The target was a bacterial DAC domain-containing protein.

Target sequence: MLEIRSQETLIMLLDTLTQVKHLANHDFSGVGLVVYKDIKNIPIFPLHRQNFKINPNGLVSDLLEISSYSSEYHDGFHFISEDFEMSHVAQYFSPPIISNASVDYSKALGGRFMAALFGSYVQGVLLTGVLTRGNGIIIFEHGNTVYSKCWHKI

Starting binder sequence: GKRYKQVLEQIPASDPDLIAVTKAPPVSTKTIGGYILKVYRTEKGAIWVTVFDQKTKEQRNFVIYLEEV

Computed backbone of the complex, before any changes:
């Protein structure tokens, strides 16, 4: 039942978000991430004309920098290949609405949360993840909540 | 059949089940994003994963198992 390859991707996303959570300071605005296999059909549009300069093997430090309220790149979703290298920063992510999606209304719902949930159904997406002060870490896989843990302080 | 949910937990290095499981060779070793992942599977079907950060030399450990609902 448990497949090793899918679990490796899940562990890596959780580890990434957990590191961001532990290292975040008071200026942390939240973060939305998409781990993808194939970017081709994922509905995104850059929020900025200038690209953020991505640092190789600096994923967590880059995420901390761009997730600050002071960064112009803090809005939208960031896209990470299955090798866990960031490729697209601060994207408007416009997944289609999934009318029969299972929604947990006990969570603090908003645009980032809903885009992560609906986005997990999109072809080429492996996982979506969000880290917010209100909901903690939530990870979706094809509409299923595969991880959810909330802490009192972030 | 029965219904199950996947449970994922971070495990401290001192956990005796982690220590026991990691004495055997891993079933998979790979490098992802500057991390070395070693995967171990128990006879009961749980998956244990160690994530070694090659930069900081720190390790984080996880277990994934199915829990009957």
């Amino acid at each position: 039942m448990l497949e090793i390859r899918s679990q490796e991707t899940l562990i890596m996303l959780l580890d990434t978000l957990t590191q961001v959570k532990h290292l975040a300071n008071h200026d942390f605005s939240g973060v939305g991430l998409v781990v993808y296999k194939d970017i081709k059909n994922i509905p995104i549009f850059p929020l900025h004309r200038q690209n953020f300069k991505i640092n190789p093997n600096g994923l967590v430090s880059d995420l901390l920098e761009i997730s600050s309220y002071s960064s112009e790149y803090h809005d939208g979703f960031h896209f990470i290949s299955e090798d866990f290298e960031m490729s697209h920063v601060a994207q408007y992510f416009s997944p289609p609405i999934i009318s029969n999606a299972s929604v947990d209304y006990s969570k603090a719902l908003g645009g980032r949360f809903m885009a992560a949930l609906f986005g997990s159904y999109v072809q080429g997406v492996l996982l979506t993840g969000v880290l917010t002060r209100g909901n903690g870490i939530i990870i979706f896989e094809h509409g299923n909540t595969v991880y959810s843990k909330c802490w009192h302080k972030i | 059949g029965k219904r199950y949910k996947q449970v994922l937990e971070q495990i401290p290095a001192s956990d005796p089940d982690l220590i026991a499981v990691t004495k055997a060779p891993p079933v998979s070793t790979k490098t992802i994003g500057g991390y070395i992942l070693k995967v171990y599977r128990t006879e009961k079907g749980a998956i244990w994963v160690t994530v070694f950060d090659q930069k900081t030399k720190e390790q984080r450990n996880f277990v994934i198992y199915l829990e009957e609902v």

All structures and changes in binding were predicted by computer, not measured in the laboratory.

The first candidate carried Q6N+L66F. In the binder's first strand, Q6 lay against target L2 and hydrogen-bonded to target Q7, while L66 in the fifth strand also touched L2. The modelled interface deteriorated. F66 kept its contact, but N6 only grazed its partners, suggesting that the shorter amide lacked the necessary reach.

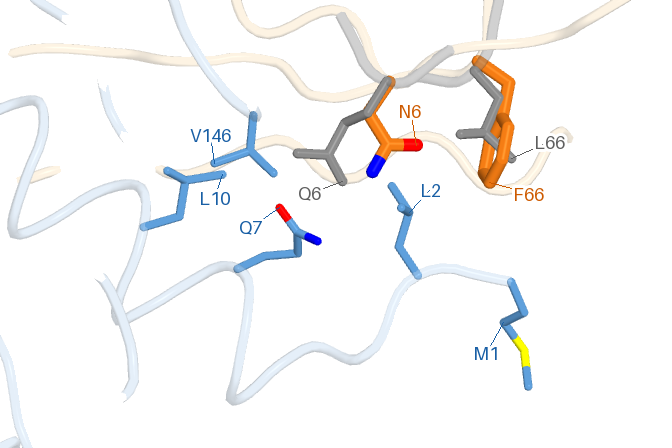
Q6N+L66F near target L2 and Q7, with old side chains in gray, new ones in orange and target residues in blue. Dashes in these pictures mark polar contacts in a single prediction; the text goes by what most predictions agree on, which may be fewer bonds.

I32W+R60Y changed a second-strand isoleucine that rested on target M12, D83 and F84, and a fifth-strand arginine that touched target Q19 and formed a salt bridge with D15. The pair was predicted to weaken binding greatly. W32 exchanged D83 for D15, and Y60 retained only Q19. Either the added bulk or the lost charge pairing could have been responsible.

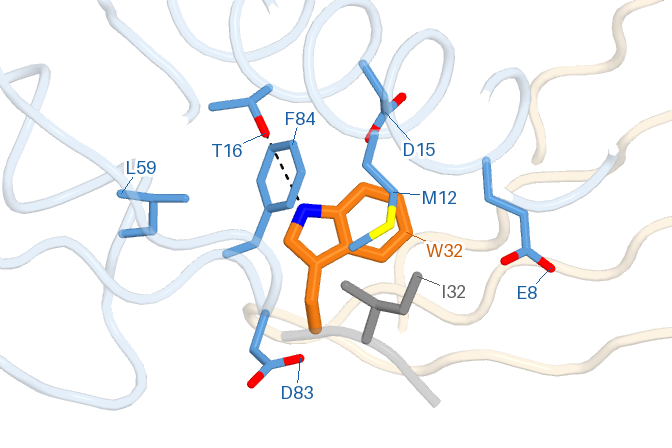
I32W with target M12, D15, D83 and F84.

In V51W+I64A, the fourth-strand valine had only skirted target I11, M12 and D15, whereas the fifth-strand isoleucine lay against target L2, Q7 and I11. The modelled interface deteriorated sharply. The binder could not be placed reliably, so crowding by tryptophan and a cavity left by alanine remained conjectures.

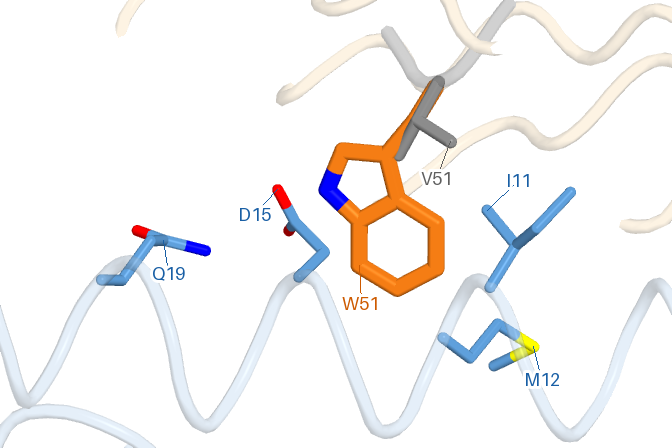
V51W with target I11, M12 and D15.

Y65F removed the hydroxyl from a fifth-strand residue that scarcely reached target L2. Predicted binding was essentially unchanged, and the mutation was not kept. Phenylalanine made the same glancing contact, consistent with a peripheral position.

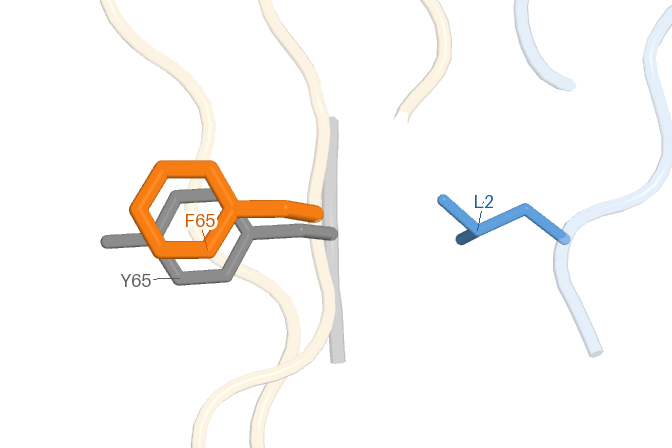
Y65F beside target L2.

R60Y was next tried alone, replacing the arginine that engaged target D15 and Q19. It was predicted to weaken binding severely, and no dependable binding arrangement emerged. Tyrosine cannot supply a positive partner for aspartate, which probably explained the loss.

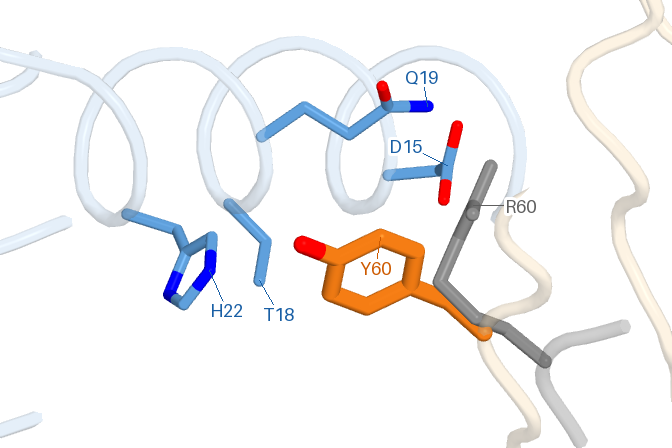
R60Y with target D15, T18, Q19 and H22.

K30V+R41K altered the second and third strands. K30 formed a salt bridge with target E8, close to the like-charged target R5, and R41 hydrogen-bonded to the backbone of target L2. The modelled interface deteriorated greatly, leaving the binder's position uncertain. Valine's lack of charge or lysine's shorter reach may have contributed.

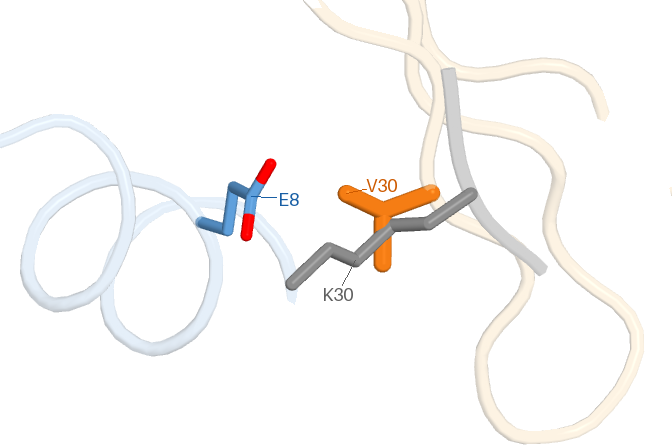
K30V near target E8, with the variant overlaid on the earlier design's pose.

F62M replaced a fifth-strand ring that sat against target I11, L14 and D15. A large weakening of binding was predicted. Methionine kept only D15, and binder L8 lost target L10 and I11. Although new contacts formed elsewhere, they apparently could not replace a ring covering this hydrophobic helix surface.

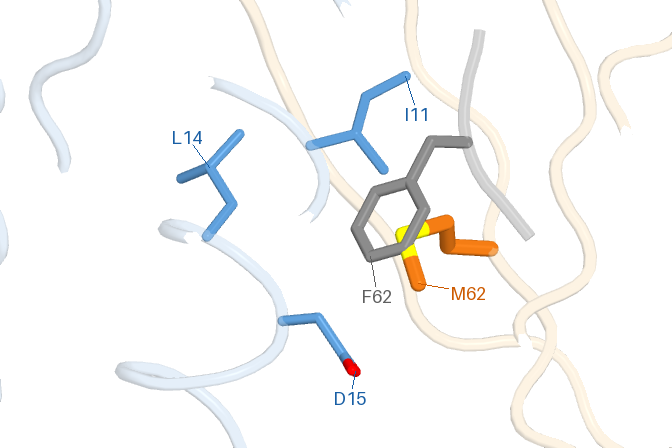
F62M with target I11, L14 and D15.

I47L moved the branch point of a fourth-strand side chain that touched target L2 and I4. The modelled interface improved, and this candidate became the parent sequence. Leucine kept those partners and also reached target Q7, although binder Q6 lost its contact with L2. Its shape probably suited the start of the target helix better.

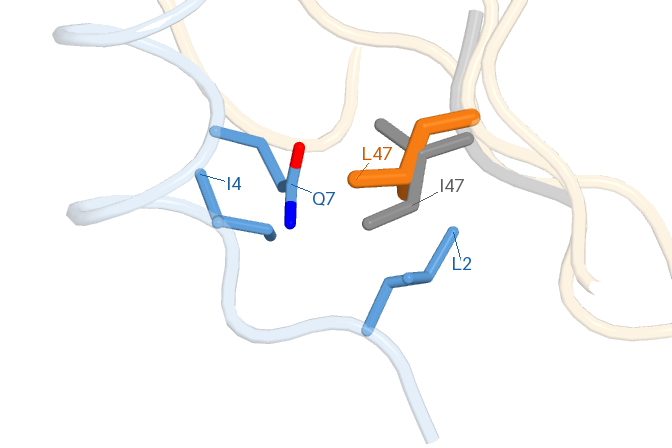
I47L with target L2, I4 and Q7.

L47R+R60Y replaced that leucine, which met target L2, I4 and Q7, along with the arginine paired with target D15. Binding was predicted to weaken greatly, and no reliable complex was obtained. A charge among hydrophobic residues may be costly, but R60Y alone had already caused a large loss.

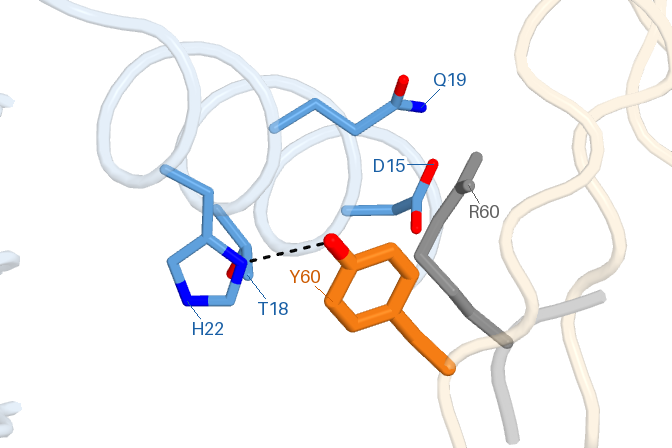
R60Y shown against target D15 and Q19.

In L8T+R60M, the first-strand leucine had nestled among target L10, I11, L14 and Y147, and the arginine had engaged target D15 and Q19. The modelled interface deteriorated severely, with the binder's placement unresolved. Plausibly, threonine was too small and polar for the hydrophobic patch, while methionine offered length without charge.

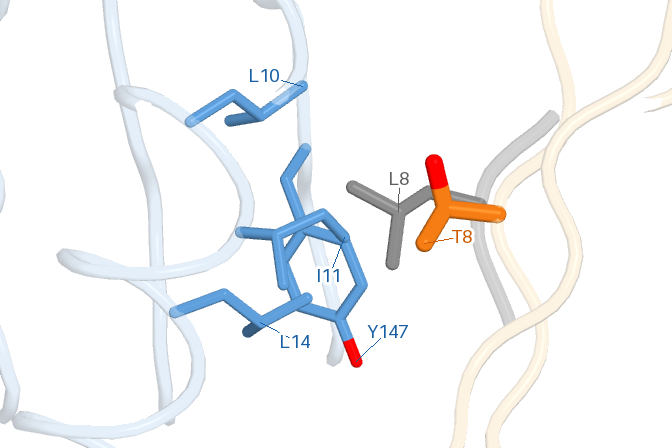
L8T with target L10, I11, L14 and Y147.

S28Q+I32H changed the second strand, where S28 hydrogen-bonded to target E8 and I32 touched target M12, D83 and F84. This candidate was predicted to weaken binding greatly. Q28 preserved the hydrogen bond and reached target I4, but H32 held only M12. Lost packing against the target's D83–F84 loop may have contributed, though neither mutation was tested alone.

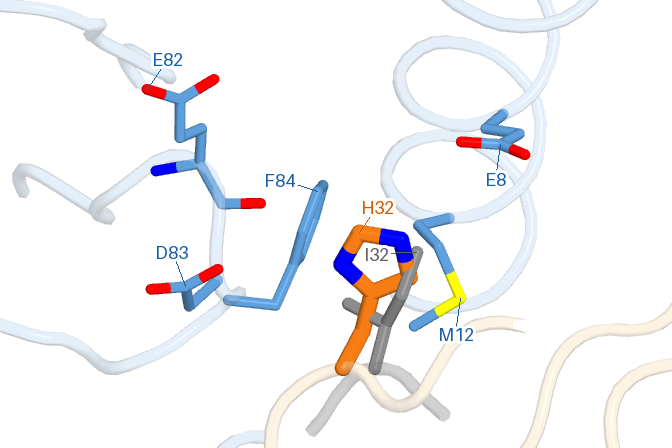
I32H with target M12, D83 and F84.

V49R+I64T replaced a fourth-strand valine resting on target I11 and the isoleucine against target L2, Q7 and I11. The modelled interface deteriorated sharply. R49 touched Q7 and I11 and hydrogen-bonded to the backbone of target I4, while T64 made only faint contact. Polar groups seemed a poor exchange for hydrophobic packing around I11.

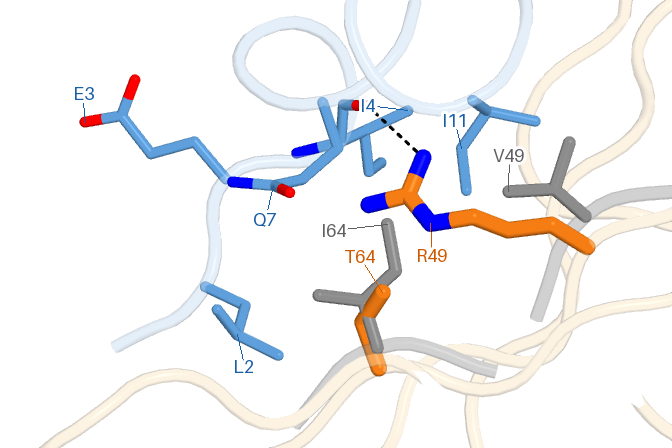
V49R+I64T with target L2, I4, Q7 and I11.

I32R+V51Q changed the isoleucine on target M12, D83 and F84 and the valine at the fringe of target I11, M12 and D15. The modelled interface held roughly steady, and the parent sequence was retained. R32 still touched M12, formed a salt bridge with target E8 and hydrogen-bonded to target T9 and the E82 backbone, while Q51 bonded to D15. These gains were perhaps offset by repulsion from target R5 and the loss of binder K30's salt bridge and binder G33's backbone bond.

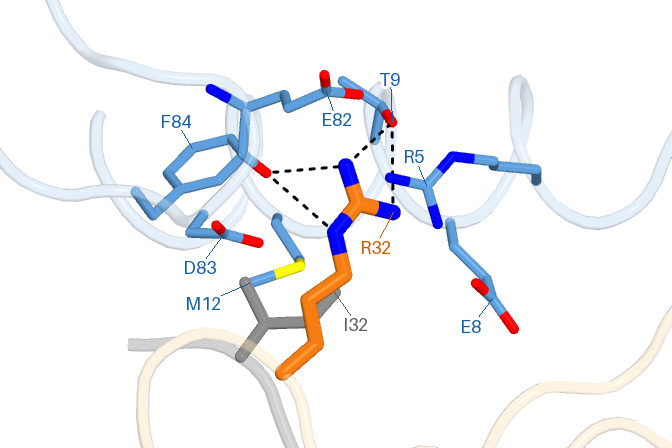
I32R with target R5, E8, T9, M12 and E82.

F62D put a carboxylate in place of the ring against target I11, L14 and D15. It was predicted to weaken binding drastically. The binder adopted a different pose, with D62 hydrogen-bonded to target Y92. At the original site, aspartate would probably have covered the hydrophobic residues poorly and repelled D15.

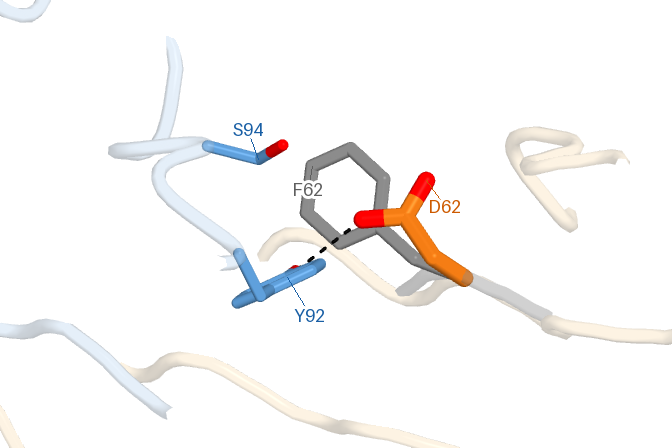
F62D near target Y92 and S94, with the old binder overlaid on the new pose.

L8I+F62Y altered the leucine among target L10, I11, L14 and Y147 and the phenylalanine against target I11, L14 and D15. The pair was predicted to strengthen binding, and both mutations entered the parent sequence. I8 gave up I11, whereas Y62 preserved the ring's packing and added a hydrogen bond to D15. That bond was a plausible benefit, but the two effects were not separated.

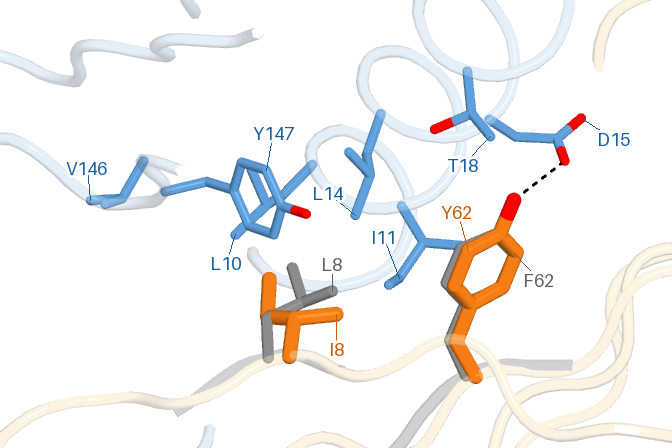
L8I+F62Y with target L10, I11, L14, D15 and Y147.

In G33W+R60Q, the loop glycine had shared a backbone hydrogen bond with target D83, and the arginine had engaged target D15 and Q19. The modelled interface deteriorated. W33 traded its bond for packing against target P56, F84 and E85, and Q60 hardly reached D15. As with the other replacements of R60, the missing positive charge was a likely cost.

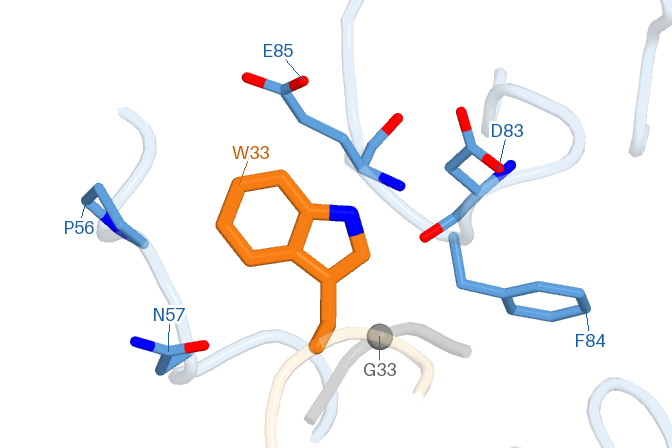
G33W with target P56, D83, F84 and E85.

Y35R+V39W changed the third strand, where Y35 touched target M12 and hydrogen-bonded to Q19, and V39 rested on target I4 and E8. The modelled interface improved, and both mutations were kept. R35 retained M12, formed a salt bridge with target D15 and hydrogen-bonded to target T16. W39 extended its packing to target Q7 and I11. Together, these gains apparently outweighed losses that included binder S28's hydrogen bond to E8.

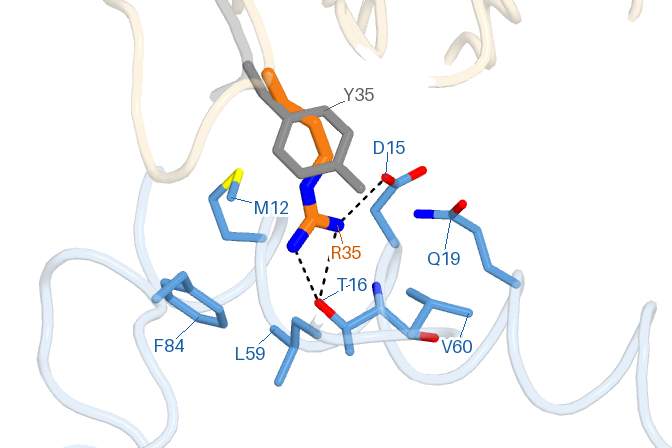
Y35R with target M12, D15, T16 and Q19.

The best design overall thus carried L8I+Y35R+V39W+I47L+F62Y. Its interface was modelled with confidence, and its predicted binding was far stronger than that of the starting binder.

Final binder sequence: GKRYKQVIEQIPASDPDLIAVTKAPPVSTKTIGGRILKWYRTEKGALWVTVFDQKTKEQRNYVIYLEEV

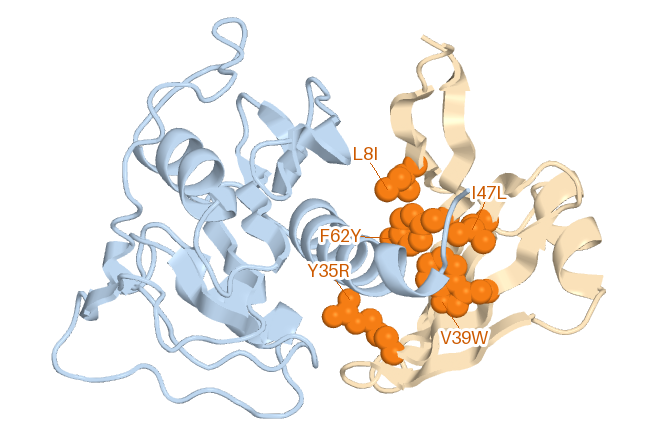
The final complex, with the target in pale blue, the binder in pale orange and side chains that differ from the start as orange spheres.

For this target, the predictions favor a sheet that covers the hydrophobic side of the helix bearing I4, I11 and L14 and meets its acidic residues with positive charge. On the binder, that means aliphatic side chains at 8, 47, 49 and 64, with leucine preferred to isoleucine at 47, and an aromatic ring at 62. Tyrosine at 62 was favored together with isoleucine at 8, as was tryptophan at 39 together with arginine at 35. Target D15 is best served by binder R35, R60 and Y62, while binder K30 pairs with target E8, and binder I32 and G33 meet the target loop around D83.

The predictions argue most directly against replacing binder R60 with tyrosine or exchanging the ring at 62 for methionine or aspartate. Less directly, because the mutations came in pairs, they disfavor other neutral residues at 60, small or polar side chains at 8 and 64, and charges at 47 and 49, even where a new hydrogen bond forms.